Interviewer: The target is an HPt domain-containing protein from Nitrosopumilus sp.: MSDEFIKIATEEINEEISELDKLLSTCQNDANIFSSADKFQQHTHKIKGLSPMMGKEELDSFSAILDSLLKKMIGGMTINGIFNDMRDSVSLMKQSMSEPDCDLAEIKSRISKSLNNLK

The starting nanobody, numbered sequentially along its chain, is: QVKLEESGGGLVQAGRSLRLSCAASEHLGGFAIMGWFRQAPGKERESVAVISISNGRTSYADSVKGRFTISRDNAKKTLYLQMNSLKPEDTAVYYCAALRETEDFTLSWGQGTQVTVSS

In silico complex, binder last:
């Protein structure tokens, strides 16, 4: 993908992460995440869709897992500890955009475990 | 399926201007990113100008900065490239591209329009 396209896609992803951060700031607990799951998912959907344009494989795979979890929550599933997982996820997504060595393995494992425990 | 149709190419003398148009088959609001690319004979396709549909931010290749302007008309479902102070080095087939953000993010290309700049 060309430099100009990558620049614009990067700005779009950073904006979506900023919107996730804003949305998260209105939440205090798991229930607040559940009630806003559709809004969270709108942003993770766009991050997932744009991540391949930048060649960010770790962000792509992580955002896909998180997006899947959010879709399950929209469908009515509840997940204990999702507020903390969401806060950590957004923080690490932000870090991954500026630090090429940012390690997403631990948070991916937590989200994947939660996703696998749903029926 | 999205269709993109370029027009406005032709043979022009160096120093003159051309405006390229790209007519889309659907409303531009369904795209995340649109842009103009070009391919000269024997060279790889390169980005020229890219625009975010949601926020209007633009990025230009260094070789065209200050001479080319990307813009759009939502009512006409059309993307434009104003090309001023044309040089023989601008000779290429120019392509419109659009990244659709609905359902799945897919990149669509037009068929191209030839621009030839004579010295």
């Amino acid at each position: 993908m060309s430099d100009e396209f990558i620049k614009i896609a990067t700005e779009e992803i950073n904006e979506e992460i900023s919107e996730l951060d804003k949305l998260l700031s209105t939440c205090q607990n798991d229930a607040n995440i559940f009630s806003s799951a559709d809004k969270f998912q709108q942003h993770t959907h766009k991050i997932k869709g744009l991540s391949p344009m930048m060649g960010k494989e770790e962000l792509d795979s992580f955002s896909a897992i998180l997006d899947s979890l959010l879709k399950k929550m929209i469908g009515g599933m509840t997940i204990n500890g999702i507020f903390n997982d969401m806060r950590d996820s957004v923080s690490l997504m932000k870090q991954s955009m500026s630090e090429p060595d940012c390690d997403l393995a631990e948070i991916k494992s937590r989200i994947s475990k939660s996703l696998n425990n749903l029926k | 399926q999205v269709k993109l149709e370029e027009s406005g190419g032709g043979l022009v003398q160096a120093g003159r201007s051309l405006r390229l148009s790209c007519a889309a088959s659907e409303h531009l609001g369904g795209f995340a990113i649109m842009g103009w690319f070009r391919q000269a004979p024997g060279k790889e396709r390169e980005s020229v100008a890219v625009i975010s549909i949601s926020n209007g931010r633009t990025s230009y290749a260094d070789s065209v900065k200050g001479r080319f302007t990307i813009s759009r008309d939502n009512a006409k479902k059309t993307l434009y490239l104003q090309m001023n102070s044309l040089k023989p080095e601008d000779t290429a087939v120019y392509y419109c591209a659009a990244l659709r953000e609905t359902e799945d993010f897919t990149l669509s290309w037009g068929q191209g329009t030839q621009v030839t700049v004579s010295s």

Designer: Every structure and binding outcome here is a computed prediction, not a measurement.

Interviewer: The first step makes A32P, S52P, F105A and L107I. A32 grazes the target's E12, S52 hydrogen-bonds to it, F105 rests against H45, K46, G49 and L50, and L107 meets F5. Predicted gain, loss or wash?

Designer: A large loss, with no reliable pose. Prolines may distort the loops, and alanine removes an aromatic ring, but these effects can't be separated.

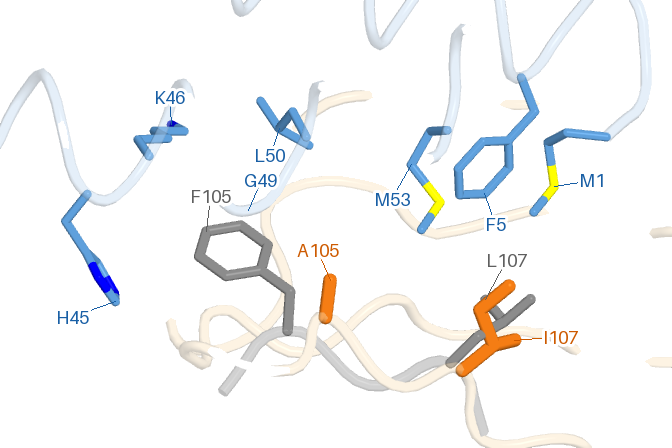
F105A and L107I overlaid on the earlier pose near target F5, H45 and L50, with old side chains gray, new ones orange and target residues blue. Only one of the repeated predictions is pictured each time, with dashes for its possible hydrogen bonds; the description keeps to bonds found in a majority of the models.

Interviewer: Next come S54F, L99Y, E103Q and L107K. S54 hydrogen-bonds to the target's E12, L99 and L107 lean on F5, L99 also on M53, and E103 skims H45. Does predicted binding survive intact?

Designer: No, it weakens sharply, and no convincing complex forms. Polar groups may sit poorly around the target's hydrophobic F5.

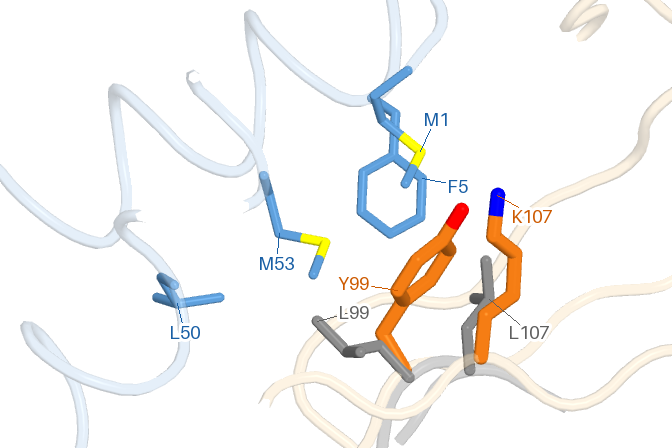
L99Y and L107K overlaid on the earlier pose near target F5 and M53.

Interviewer: G29 makes no lasting contact, and N55 brushes the target's E12. What is predicted for G29S with N55R?

Designer: Improvement, and this becomes the running best. R55, in CDR2, forms salt bridges with the target's E12 and E16 and lies against E15. S29 stays uninvolved, so arginine reaching this acidic patch is the likelier cause.

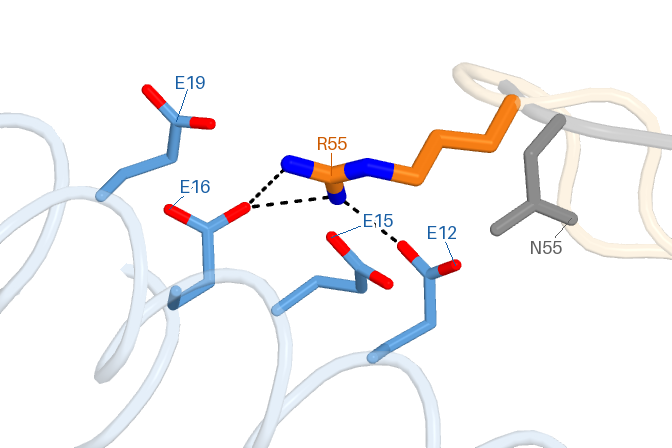
N55R beside target E12, E15 and E16.

Interviewer: S59 sits against the target's E4 and I8. Is S59N predicted to strengthen or weaken binding?

Designer: To weaken it. Asparagine touches the same residues, so the contacts don't explain why.

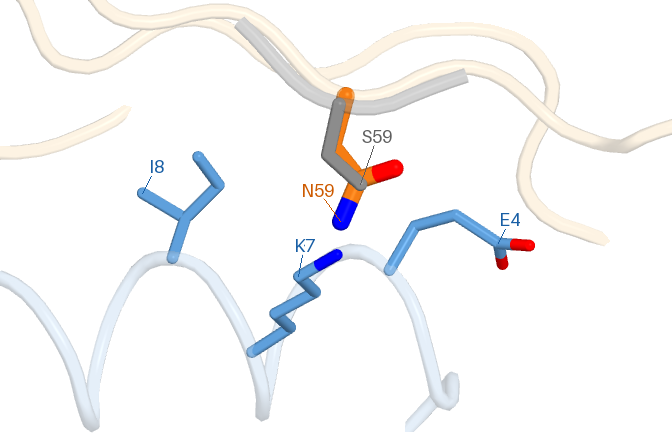
S59N beside target E4, K7 and I8.

Interviewer: Now R55Y, L99F, T102S and F105Y. R55 holds the target's acidic patch, L99 touches F5 and M53, T102 grazes H45, and F105 covers H45, K46, G49 and L50. Gain, loss or wash?

Designer: A large predicted loss. Y55 hydrogen-bonds to the target's E16 but forms no salt bridges, and Y105 trades its old partners for P52. Those changes probably outweigh F99 reaching L50.

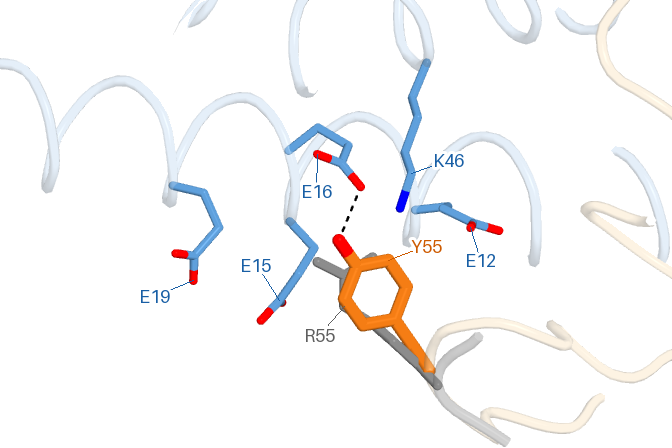
R55Y beside target E12, E15 and E16.

Interviewer: I33 touches the target's F5, I8 and A9, T58 skims I8, S59 meets E4 and I8, and L99 meets F5 and M53. Does binding survive I33P, T58R, S59A and L99Y?

Designer: No, it is predicted to fall steeply. P33 swaps the target's A9 for M53, the other three keep their partners, and the binder's F105 leaves L50. The hydrophobic fit may be disturbed.

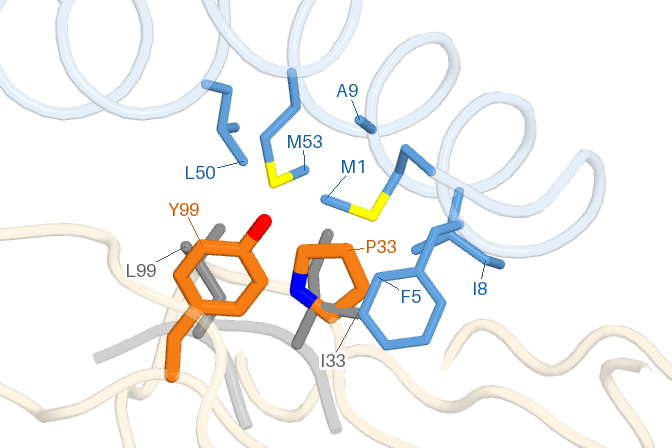
I33P and L99Y near target F5, I8 and M53.

Interviewer: A32, in CDR1, has no steady partner in the running best. How would you sum up the prediction for A32K?

Designer: Decline, and a large one. Lysine bridges to the target's E12 and E16 but comes close to its positive K46, while the binder's S47 and S52 lose packing. Repulsion and crowding plausibly outweigh the new salt bridges.

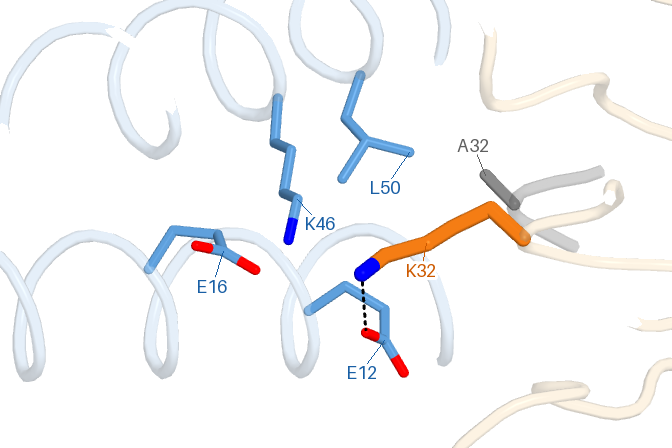
A32K near target E12, E16 and K46.

Interviewer: Take I33V, V50L, S54N and R55Y. I33 and V50 both press on the target's F5 and I8, while S54 and R55 bind E12. Stronger or weaker?

Designer: Predicted to be far weaker, without a dependable pose. Reshaping the hydrophobic contact while removing arginine's charge may be too much.

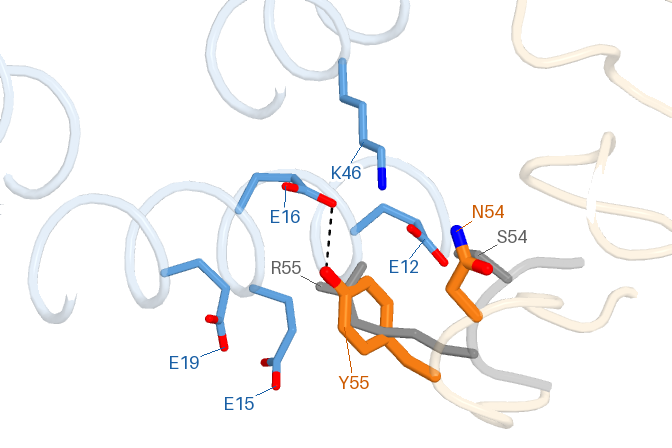
R55Y and S54N near target E12, E16 and K46.

Interviewer: Then I33L, V50H, I51R and R57Y. I33 and V50 cover the target's F5 and I8, I51 grazes I8, and R57 brushes I8, E11 and E12. Gain, loss or wash?

Designer: A heavy predicted loss, again with no trustworthy pose. Position 51 usually faces a nanobody's core, where arginine would fit badly, though any of the four could contribute.

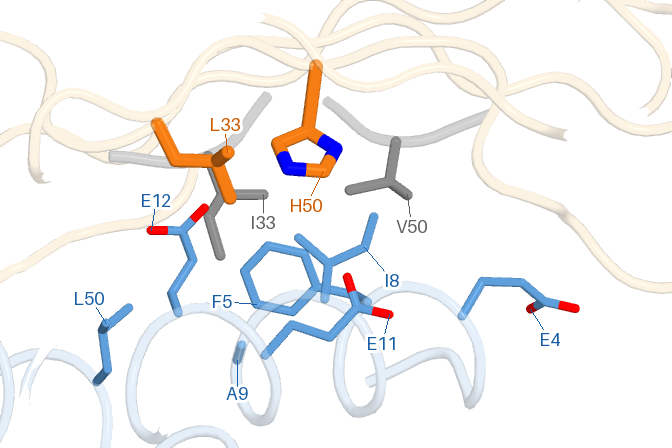
I33L and V50H near target E4, F5 and I8.

Interviewer: T102, in CDR3, only skims the target's H45. Does predicted binding survive T102G?

Designer: Yes, and it improves, giving a new running best. The backbone of G102 hydrogen-bonds to H45, probably because glycine lets the loop bend into reach.

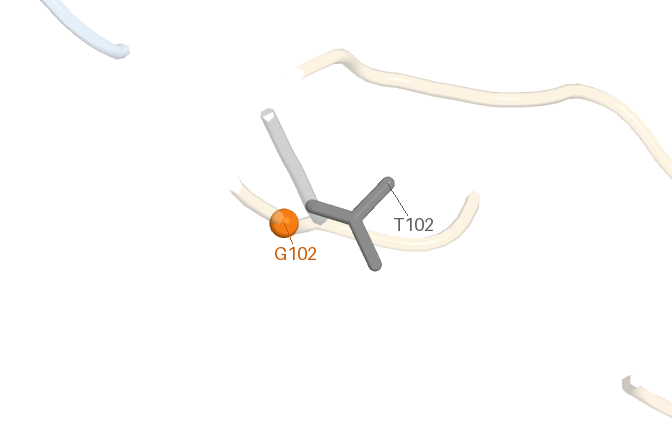
Close-up of T102G.

Interviewer: Next are S59A, L99F, G102N and L107V. S59 now hydrogen-bonds to the target's E4, G102 to H45, and both leucines touch F5. Your prediction?

Designer: Decline, a steep one. Both hydrogen bonds disappear, V107 no longer holds the target's F5, and F99 loses M53. The binder's E103 and F105 also shed contacts, suggesting that CDR3 shifts.

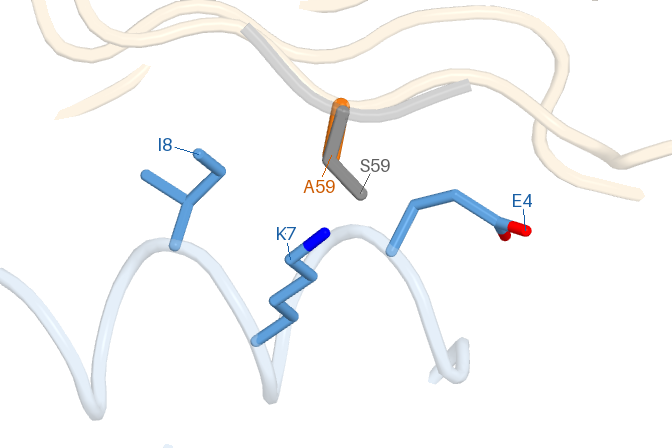
S59A beside target E4, K7 and I8.

Interviewer: G30 has no regular contact, and T58 grazes the target's I8. Do G30R and T58I strengthen or weaken binding?

Designer: Neither; predicted binding stays about the same. Both positions remain peripheral, and the running best is unchanged.

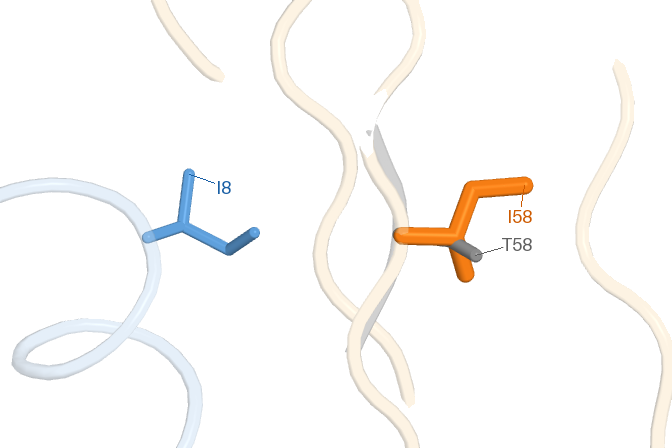
T58I beside target I8.

Interviewer: What about T58W with E101D? T58 brushes the target's I8, and E101 brushes K46. Gain, loss or wash?

Designer: A predicted loss. W58 adds no packing, D101 hydrogen-bonds to the target's H45, and the binder's R55 gains contacts while S52 loses packing on E12. That doesn't clearly explain the drop.

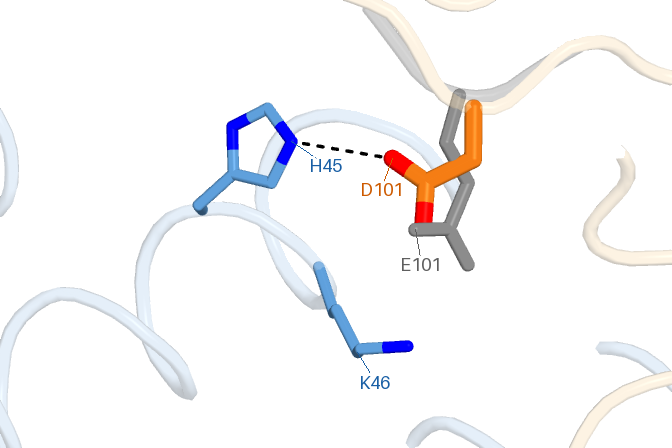
E101D near target H45 and K46.

Interviewer: I33 now touches the target's F5, I8, A9 and L50, and L99 touches F5 and M53. Does binding withstand I33L and L99T?

Designer: No, the prediction is much weaker. L33 adds the target's M53, but T99 loses F5, and the binder's G102 and F105 release H45. Threonine may be too short to brace CDR3.

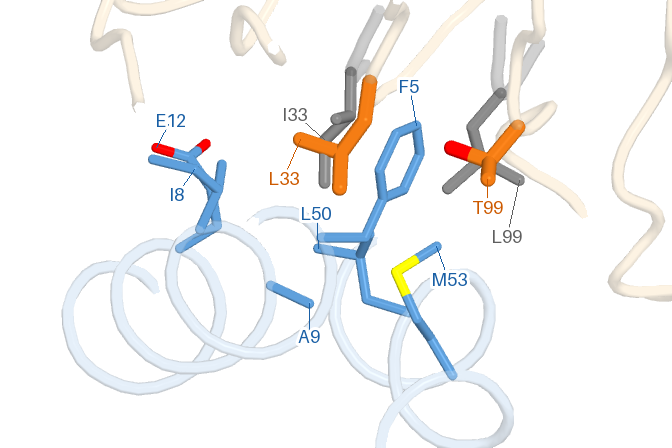
I33L and L99T near target F5, L50 and M53.

Interviewer: Now I33L comes with E103F. I33 has those same partners, and E103 forms a salt bridge with the target's K71. One word?

Designer: Decline, in the prediction. F103 cannot keep the salt bridge, L33 loses the target's L50, and the binder's L99 slips off F5. Either substitution could be responsible.

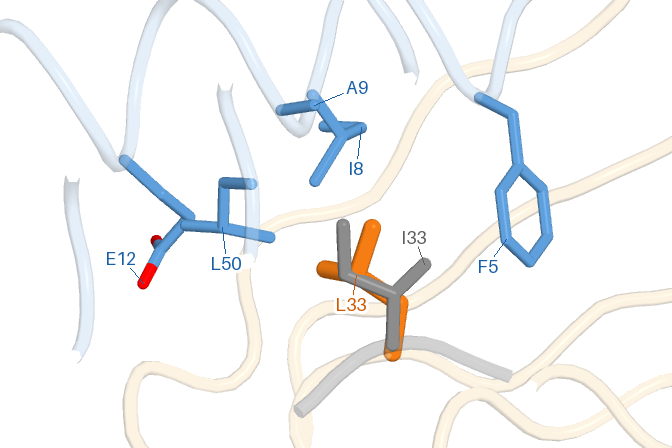
I33L near target F5, I8 and L50.

Interviewer: Consider S54E, T58I, R100K and D104P. S54 hydrogen-bonds to the target's E12, T58 grazes I8, R100 has no steady partner, and D104 skims K48. Stronger or weaker?

Designer: Predicted to be stronger, and all four enter the running best. E54 pairs with the target's K46, while the other three make little contact. The binder's R57 now bridges to E12, and E103 hydrogen-bonds to H45 as G102 lets go. Better charge matching and a stiffer CDR3 are plausible reasons, but no substitution is isolated.

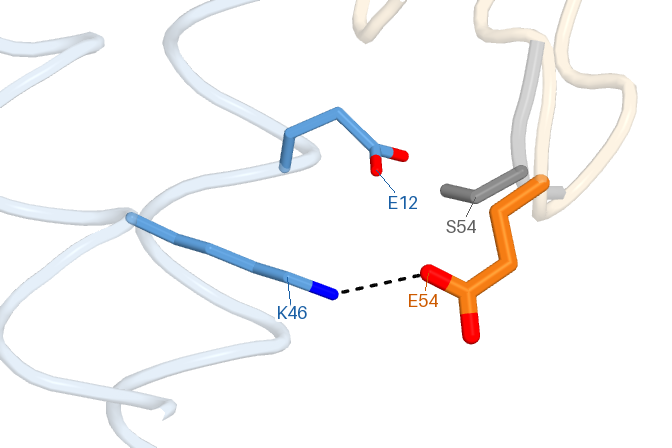
S54E near target E12 and K46.

Interviewer: E103 now binds the target's H45, K48 and K71, though near the like-charged D67, and L107 rests on F5. Gain, loss or wash for E103W and L107K?

Designer: A predicted loss. W103 lies against H45, D67 and K71 but gives up both salt bridges, and K107 brings a charge next to F5. Both changes may be costly.

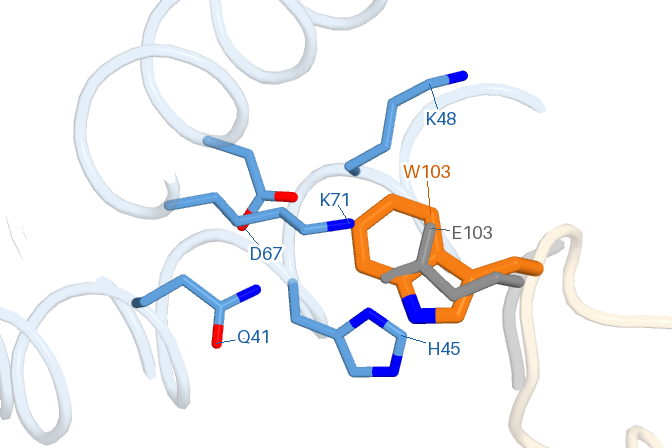
E103W near target H45, K48, D67 and K71.

Interviewer: R57 bridges to the target's E12 and E15, G102 brushes H45, F105 covers H45, G49 and L50, and L107 meets F5. Does binding survive R57P, G102T, F105W and L107T?

Designer: No, it is predicted to weaken greatly, with no credible pose. Proline removes a useful charge, and tryptophan may be too bulky for the surface around the target's G49.

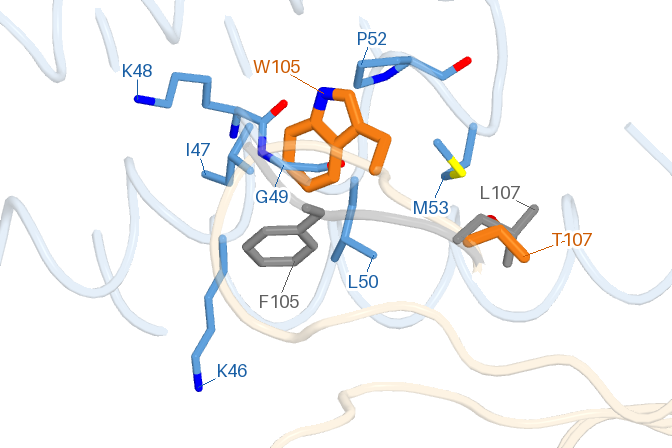
F105W and L107T overlaid on the earlier pose near target G49, L50 and M53.

Interviewer: R55 bridges to the target's E12 and E16, and S59 touches E4 and I8. What is predicted for R55K with S59K?

Designer: Decline. K55 bridges only to the target's E15, and K59 adds a bridge to E11. Arginine's broad charged tip may span E12 and E16 better, though enlarging position 59 could also hurt, as it did with asparagine.

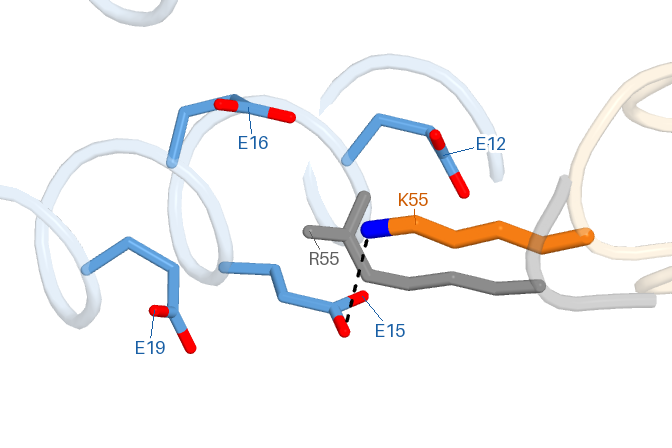
R55K beside target E12, E15 and E16.

Interviewer: Which design comes out best overall?

Designer: The one carrying G29S, S54E, N55R, T58I, R100K, T102G and D104P. It has a confidently modelled interface and is predicted to bind far better than the start: QVKLEESGGGLVQAGRSLRLSCAASEHLSGFAIMGWFRQAPGKERESVAVISIERGRISYADSVKGRFTISRDNAKKTLYLQMNSLKPEDTAVYYCAALKEGEPFTLSWGQGTQVTVSS

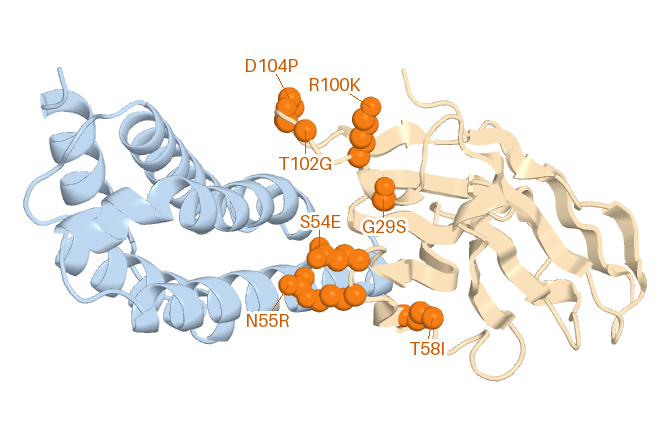
The final complex, with the target pale blue, the binder pale orange and the changed side chains as orange spheres.

Interviewer: What does this target want from a binder?

Designer: The predictions favor keeping the binder's hydrophobic I33, F37, V50, L99 and L107 around the target's F5, with F105 against H45, G49 and L50. Every variant changing one of these fared worse, though always with other substitutions present.

Around that center, they favor matched charges: arginines at binder positions 55 and 57 for the target's E12, E15 and E16, and glutamates at 54 for K46 and at 103 for K48 and K71. Serines at binder positions 47 and 52 supply hydrogen bonds to the target's E4 and E12, while serine suits 59 and glycine suits 102.

They argue against lysine at binder position 32, larger side chains at 59, and exchanging the charges at 55 or 103 for aromatic rings. An extra salt bridge seems to help only when the surrounding fit is preserved.